Scientist: What surface does this minibinder cover on its target, a maltogenic amylase-like enzyme from Halanaerobium saccharolyticum?

The target sequence is MVWLKVNPNYKEVNVEKVLADPDSLFYFYQKLIKLRQESIYAETLIDGSYQQLLEENQDSMAYFRIGSEKKVLVIANFRSEKINLELNYQIRKLILSNYTDGEGRLKAAQGKINYIFRPFETLVLEVE

The starting binder sequence is NKIIKKLKKILKKLNKKIKKNKDNFELQKKYLKMLILILLLMGIEEIEKLEKKHIKKVKKNKDPSDFEVLKEFAEELLKIIEEEEKK

In silico complex, binder last:
Amino acid sequence: MVWLKVNPNYKEVNVEKVLADPDSLFYFYQKLIKLRQESIYAETLIDGSYQQLLEENQDSMAYFRIGSEKKVLVIANFRSEKINLELNYQIRKLILSNYTDGEGRLKAAQGKINYIFRPFETLVLEVE
Amino acid sequence: NKIIKKLKKILKKLNKKIKKNKDNFELQKKYLKMLILILLLMGIEEIEKLEKKHIKKVKKNKDPSDFEVLKEFAEELLKIIEEEEKK
């Protein structure tokens, strides 16, 4: 009650901007929760096995989640600089990324084994 | 536990670096989204418990604009990681 008197319009303005921003952290977190609990990948991401990849690479993190029907690759650049990582997988779909243009970049890199990951770029991929 | 230890070392080092780049808001957003993606999709029990705690806040929060919910979540994740380092 008291804080509403001090800055009544600040929250309303911020709410409208976040709700209108499809790239907001809140909506991103919401998408991720729904992916884990309500999507066709839920069984894989909750009950699937875990297989670490790139164990010796200090600049990246990668792993598989392997379910009965789906296999998901999560791969990330831990650096604030570009790095080059091998993506030698049969990619069925880009499920989610922290970059909005990831699908277009994957299509443009078609036929190449190596992919240049931008700062902190993370791809969640359905693979075969 | 070996995977958690390795991740903690890497994330602690990265967190120091990203704090030095506080002025780059877009880079900070990429970092936070990466952290959430990596940690929530690993299927780690401690993180799943934290997710369940925050799901209620996210689903009940009629004011979704607040960066504070995600900041609180990220801080608790880092606290879990830091506490495991002391073991």

Colleague: A largely hydrophobic one. The binder's second helix lies across target Leu32, Phe78 and Phe120, its first helix runs beside Phe78, and its third and fourth cover the target helix bearing Leu25 and Tyr29. All structures and binding effects here are computed, not measured. Each trial is compared with the parent, the best design so far.

Scientist: What happens with the substitutions Leu37Ile and Phe73Trp?

Colleague: Binder Leu37, in helix two, sits against target Phe28, Leu32, Leu96 and Thr122, while Phe73, in helix four, touches target Tyr29. The variant is predicted to bind more tightly and becomes the parent. Ile37 keeps the same neighbors, and Trp73 also reaches target Leu25 and Phe26. The larger ring may cover that hydrophobic patch better, though neither substitution is tested alone.

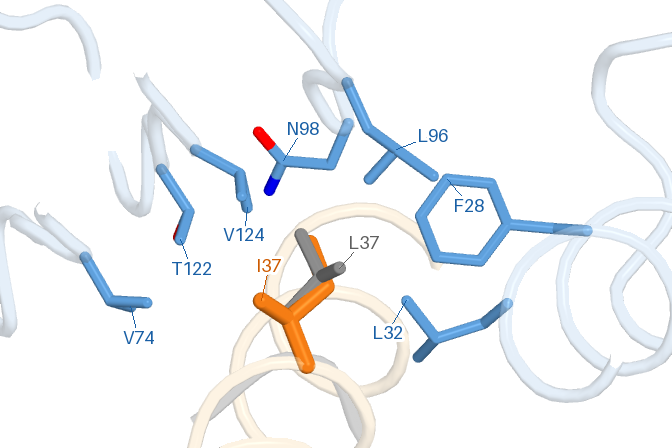
Leu37Ile near target Phe28, Leu32, Leu96 and Thr122, with the old side chain gray, the new one orange and target residues blue. Here and below, any dashes link polar atoms that lie close in one sampled model; only those that persist from model to model count as bonds in the text.

Scientist: And Ile3Thr with Ser65Thr?

Colleague: Binder Ile3, in helix one, touches target Gln52 and Met61; Ser65, in a loop, has no lasting contact. This design is expected to be a weaker binder. Thr3 hydrogen-bonds to target Gln52, Thr65 grazes target Val18 and Phe26, and the binder shifts, losing the salt bridge from its Glu45 to target Arg36. Either substitution could be responsible.

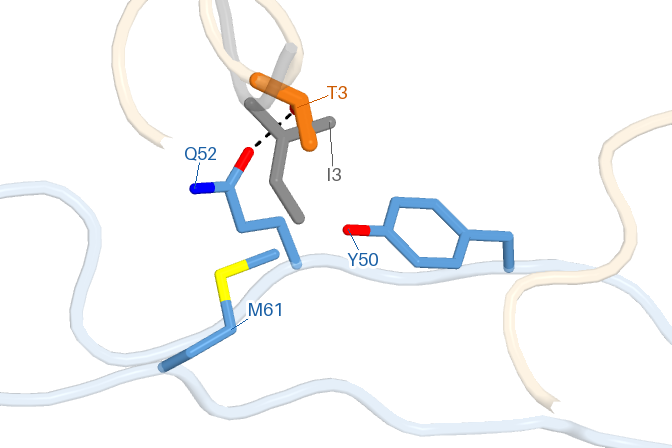
Ile3Thr beside target Tyr50, Gln52 and Met61.

Scientist: What about Glu51Tyr, Val58Leu, Val69Ile and Ile81Leu together?

Colleague: In helix three, binder Glu51 lies against target Phe26 and Tyr29 and hydrogen-bonds to Gln30. In helix four, Val69 touches target Leu25. Binder Val58 and Ile81 make no consistent contact. Tighter binding is predicted, so all four carry forward. Tyr51 spreads over target Phe26, Tyr29, Gln30 and Ile33, and Leu58 reaches target Val15 and Val18. Binder Ile69 makes only glancing contact, and Leu81 none. Added hydrophobic coverage from helix three is a plausible reason.

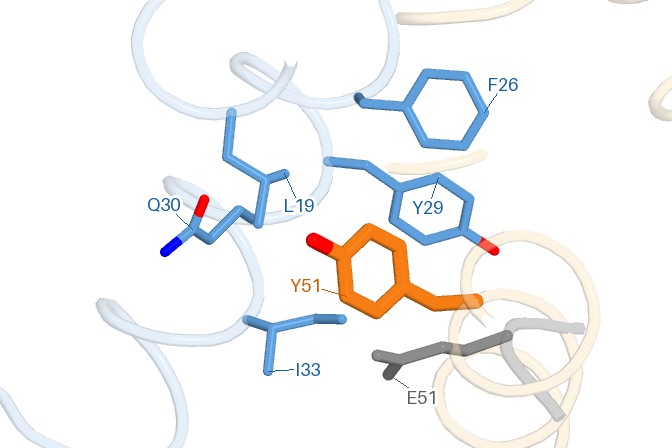
Glu51Tyr near target Phe26, Tyr29, Gln30 and Ile33.

Scientist: How do Leu27Glu and Tyr51Gln fare?

Colleague: Binder Leu27, in helix two, rests on target Pro119 and Phe120, and Tyr51 covers the patch just described. The pair is predicted to bind more weakly. The binder moves, Glu27 retains only target Phe120, and Gln51 trades its patch for a hydrogen bond to target Arg36. Polar side chains probably cover these surfaces less well.

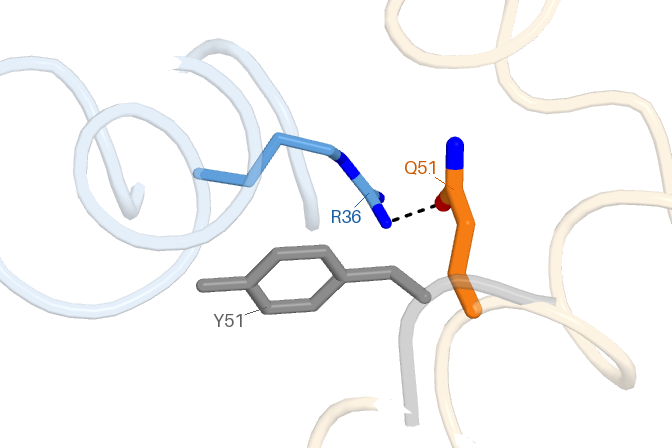
Tyr51Gln and target Arg36, with the old binder laid onto the new pose.

Scientist: What comes of Ile10Met and Lys30Tyr?

Colleague: Binder Ile10, in helix one, touches target Phe78. Lys30, in helix two, lies along target Tyr99 and Phe120 and hydrogen-bonds with Asn98, including to its backbone. The prediction is weaker binding. Met10 adds target Asp59 and Ser60, while Tyr30 keeps its neighbors but loses the bond to that backbone. Binder Glu45 and Ile47 also lose contacts, and the cause is unclear.

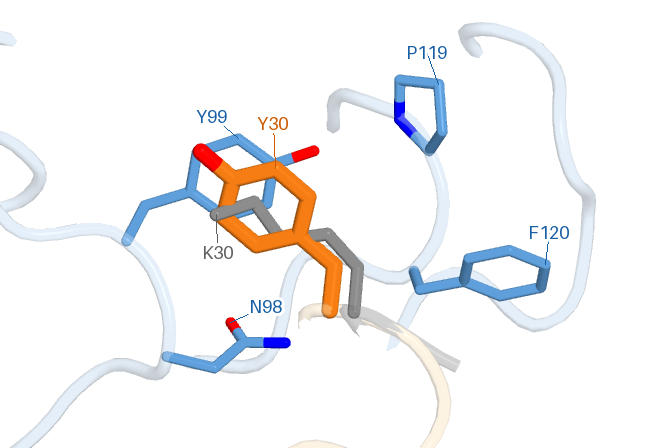
Lys30Tyr beside target Asn98, Tyr99, Pro119 and Phe120.

Scientist: And Ile38Arg with Leu41Ile?

Colleague: Both are in helix two. Binder Ile38 touches target Met61 and Phe78, and Leu41 nestles among target Leu32, Leu45, Val74 and Val124. Their backbones hydrogen-bond to target Tyr63 and Arg65, respectively. This variant is expected to be a much weaker binder. Arg38 retains only target Met61, Ile41 touches only target Tyr63, and both hydrogen bonds disappear. A charge on hydrophobic surface and a differently branched side chain could each spoil the fit.

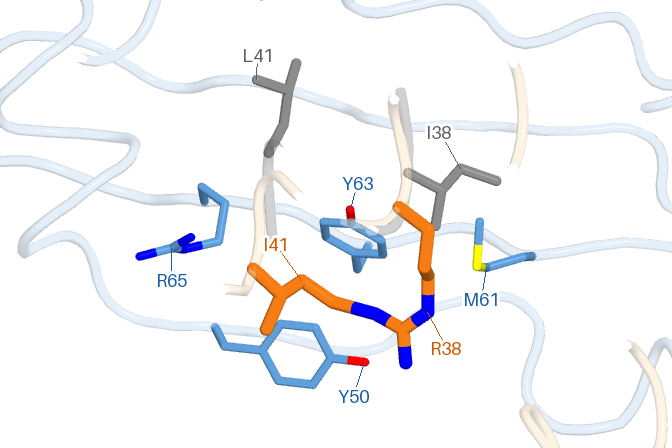
Leu41Ile and Ile38Arg near target Tyr50, Met61, Tyr63 and Arg65, with the old binder laid onto the new pose.

Scientist: What do Leu40Met and Leu58Met do?

Colleague: Binder Leu40, in helix two, contacts target Leu32, Ile33 and Arg36; Leu58 contacts target Val15 and Val18. With methionines, the design is predicted to bind more weakly. Yet those contacts persist, with Met40 adding target Tyr29 and Met58 adding target Phe26. The contacts don't explain the result, though methionine's flexibility may make it costlier to hold still.

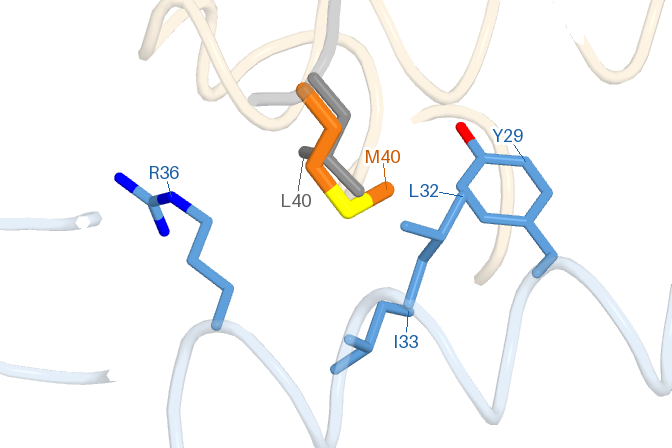
Leu40Met among target Tyr29, Leu32, Ile33 and Arg36.

Scientist: What about Met34Asn and Glu48Leu?

Colleague: Binder Met34, in helix two, lies among target Ala76, Phe78 and Phe120. Glu48, in helix three, touches target Ile33, forms a salt bridge with Arg36 and hydrogen-bonds to Gln37. Far weaker binding is predicted. Asn34 hydrogen-bonds to target Thr122 and the backbone of Asn77 and Phe120, while Leu48 only brushes its neighbors. The new bonds probably cannot repay removing water from an amide, and the salt bridge is gone too.

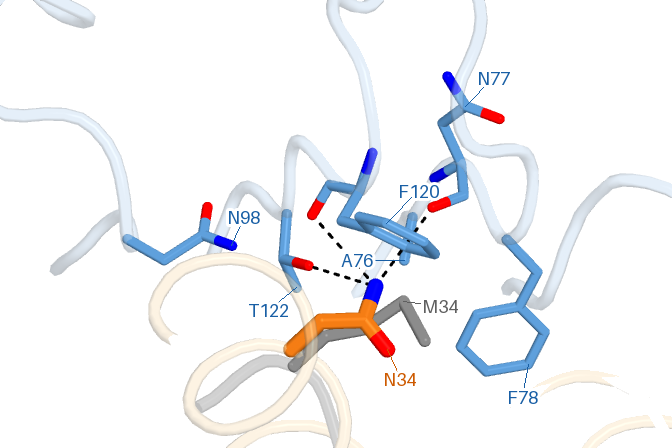
Met34Asn near target Ala76, Asn77, Phe78, Phe120 and Thr122.

Scientist: How about Lys29Arg and Lys30Arg?

Colleague: In helix two, binder Lys29 grazes target Leu25, while Lys30 meets target Asn98, Tyr99 and Phe120. A weaker binder is expected. Arg29 rests against target Leu25 and hydrogen-bonds to the backbone of Asp23, but Arg30 leaves target Phe120 and binder Trp73 leaves target Phe26. The lost aromatic contacts may outweigh the gain.

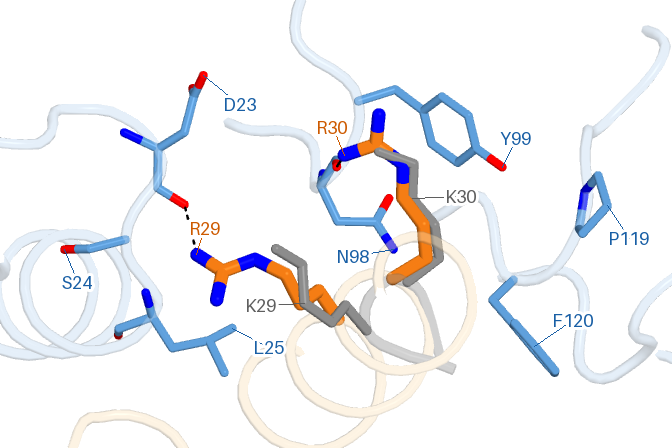
Lys30Arg and Lys29Arg near target Asp23, Leu25, Asn98, Tyr99 and Phe120.

Scientist: And Leu7Asn with Ile10Lys?

Colleague: These helix-one residues of the binder both touch target Phe78, and Leu7 also meets target Met61. The variant is predicted to bind more weakly. The binder shifts, Asn7 leaves Phe78 and hydrogen-bonds to target Gln52, and Lys10 bonds to the backbone of target Leu54, Asn57 and Ser60. Such bonds compete with water, so they may not make up for lost hydrophobic cover.

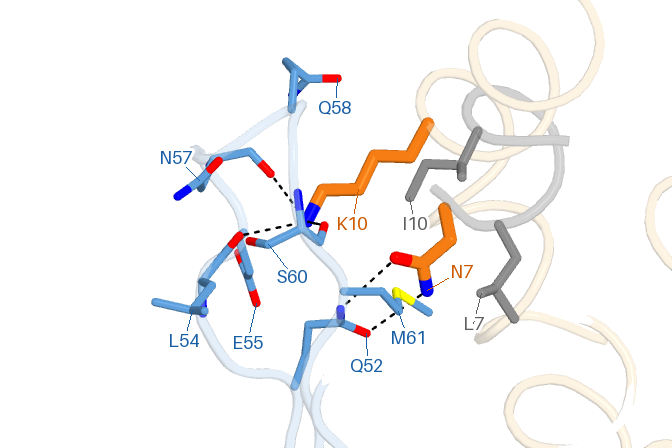
Ile10Lys and Leu7Asn near target Gln52, Leu54, Asn57, Ser60 and Met61, with the old binder laid onto the new pose.

Scientist: What happens with Tyr51Glu and Leu58Val?

Colleague: These restore starting residues where binder Tyr51 covers target Phe26, Tyr29, Gln30 and Ile33, and Leu58 reaches target Val15 and Val18. The result is expected to be a weaker binder. Glu51 hydrogen-bonds to Gln30 but loses Phe26, and Val58 scarcely reaches the target valines. This supports Tyr51 and Leu58 as a pair, without separating their contributions.

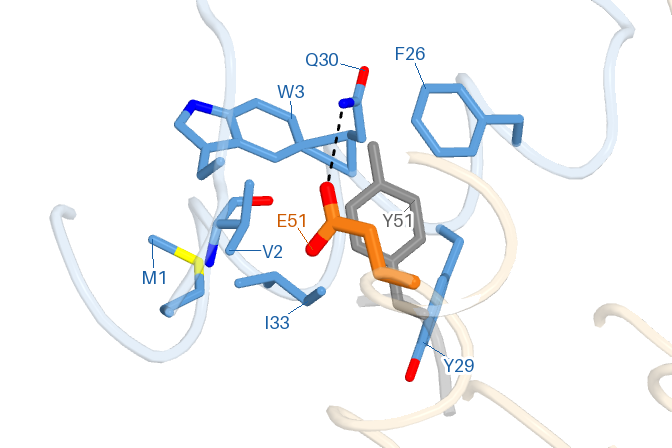
Tyr51Glu beside target Phe26, Tyr29, Gln30 and Ile33.

Scientist: What of Ile38Thr and Glu45Asp?

Colleague: Binder Ile38 lies against target Met61 and Phe78, and Glu45, in helix three, pairs with target Arg36. Binding is predicted to weaken. Thr38 keeps only its backbone hydrogen bond to target Tyr63, and Asp45 has no lasting contact. Both side chains are probably too small to reach their former partners.

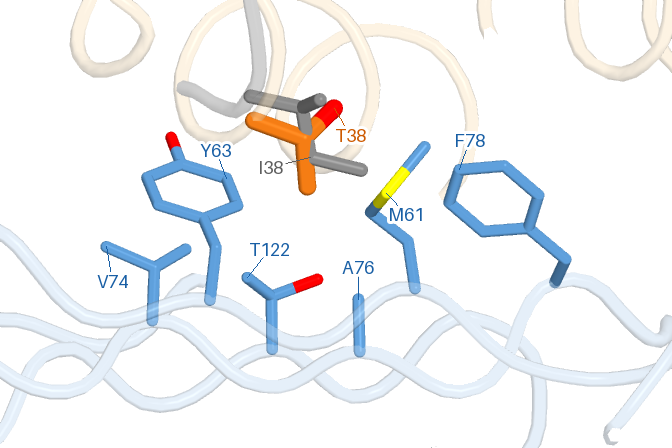
Ile38Thr near target Met61, Tyr63, Ala76 and Phe78.

Scientist: How do Leu7Ala and Leu41Gln turn out?

Colleague: Binder Leu7 touches target Met61 and Phe78, and Leu41 occupies the pocket of target Leu32, Leu45, Val74 and Val124. This design is predicted to bind more weakly. Ala7 loses contact. Gln41 keeps the backbone bond to target Arg65 but lies against only Tyr63 and Val74. Like isoleucine earlier, it seems to fill the pocket less well than leucine.

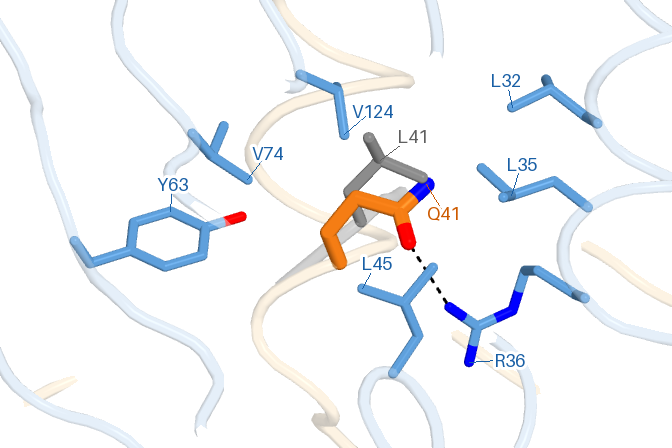
Leu41Gln among target Leu32, Leu45, Tyr63, Val74 and Val124.

Scientist: And Ile3Thr with Leu35Phe?

Colleague: Binder Ile3 touches target Gln52 and Met61, while Leu35, in helix two, has no regular target contact. The variant is expected to be a stronger binder and becomes the parent. Thr3 hydrogen-bonds to Gln52 and keeps Met61; Phe35 stays clear of the target. Since Thr3 also appears in a design predicted to be weaker, its bond is no sufficient explanation. Phe35 might help within the binder, but the contacts don't show that.

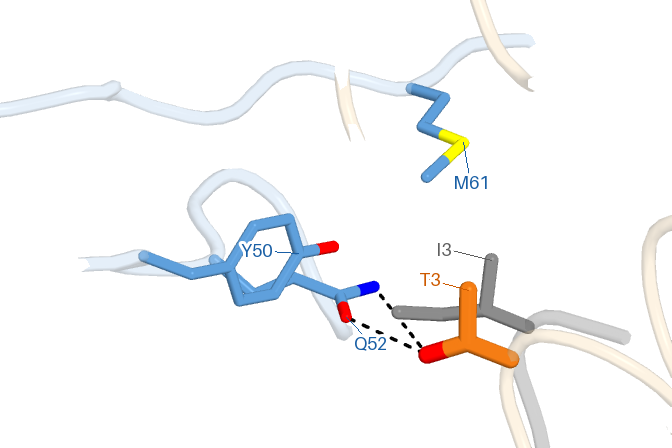
Ile3Thr near target Tyr50, Gln52 and Met61.

Scientist: What about Leu14Tyr and Tyr51Phe?

Colleague: Binder Leu14, in helix one, touches target Phe120, and Tyr51 now meets target Tyr29, Gln30 and Ile33. Weaker binding is predicted. The binder shifts, Tyr14 adds target Phe78 and a hydrogen bond to its backbone, and Phe51 retains only target Tyr29. The missing hydroxyl may matter, or the bulkier Tyr14 may displace the binder.

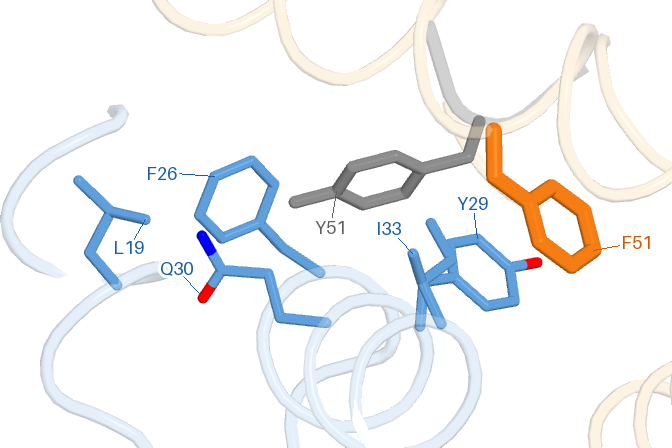
Tyr51Phe beside target Phe26, Tyr29, Gln30 and Ile33.

Scientist: How does Lys30Tyr do alongside Tyr31His?

Colleague: Binder Lys30 meets target Asn98, Tyr99 and Phe120, and its helix neighbor Tyr31 also touches Phe120. The pair is predicted to bind about as tightly as the parent, which stays. Tyr30 loses Phe120 and the bond to the Asn98 backbone, while His31 keeps Phe120. Binder Ile37 and Ile69 gain contacts, which may offset the losses.

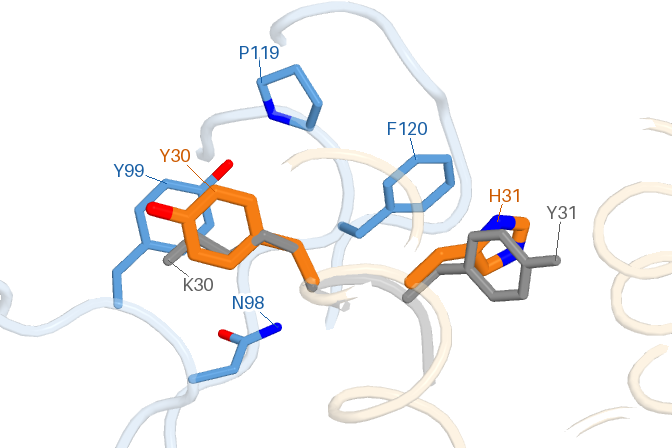
Lys30Tyr and Tyr31His near target Asn98, Tyr99, Pro119 and Phe120.

Scientist: And Lys30Leu with His54Val?

Colleague: Binder Lys30 has those same partners, and His54, in helix three, touches target Phe26. This variant is predicted to bind more tightly and becomes the parent. Leu30 lies against target Asn98, Tyr99 and Phe120, keeping its own backbone hydrogen bond to Asn98, and Val54 retains Phe26. Compact nonpolar side chains may suit these aromatic surfaces, though the credit cannot be divided.

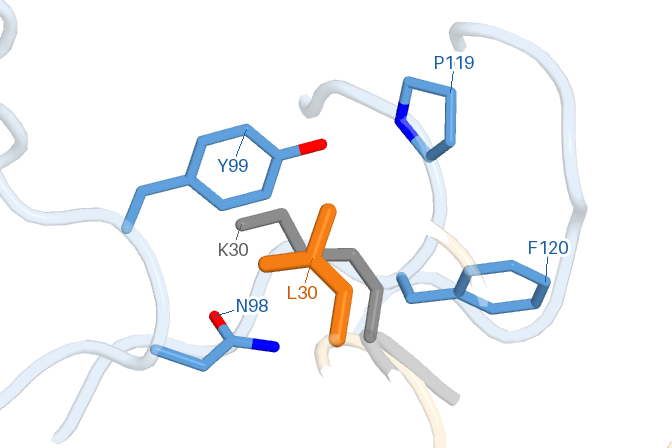
Lys30Leu beside target Asn98, Tyr99, Pro119 and Phe120.

Scientist: Which design is best overall?

Colleague: That one, which is predicted to bind far more tightly than the start, with a confidently modelled interface. It carries Ile3Thr, Lys30Leu, Leu35Phe, Leu37Ile, Glu51Tyr, His54Val, Val58Leu, Val69Ile, Phe73Trp and Ile81Leu.

Its sequence is NKTIKKLKKILKKLNKKIKKNKDNFELQKLYLKMFIIILLLMGIEEIEKLYKKVIKKLKKNKDPSDFEILKEWAEELLKILEEEEKK

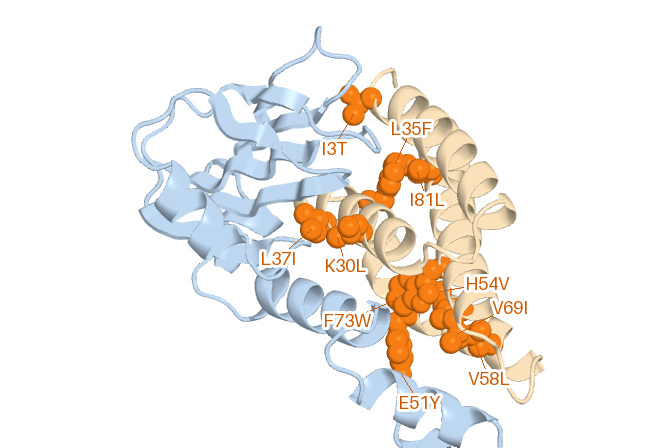
The final complex, with the target pale blue, the binder pale orange and side chains that differ from the start as orange spheres.

Scientist: So what does this target want from a binder?

Colleague: The predictions favor a hydrophobic second helix, with binder Leu30 and Met34 against target Phe120, Ile37 and Leu40 against target Leu32, Ile38 against target Met61 and Phe78, and Leu41 in the pocket by target Val74 and Val124. They favor nonpolar binder residues at 7 and 10 over target Phe78. For the target's Leu25, Phe26 and Tyr29 patch, they favor binder Tyr51 and Trp73, flanked by Val54 and Leu58. Binder glutamates at 45 and 48 suit target Arg36.

Because substitutions always come in groups, these preferences remain inferences. The predictions argue against putting polar or smaller side chains in the hydrophobic center, shortening or removing those glutamates, and assuming that extra hydrogen bonds or contacts mean tighter binding.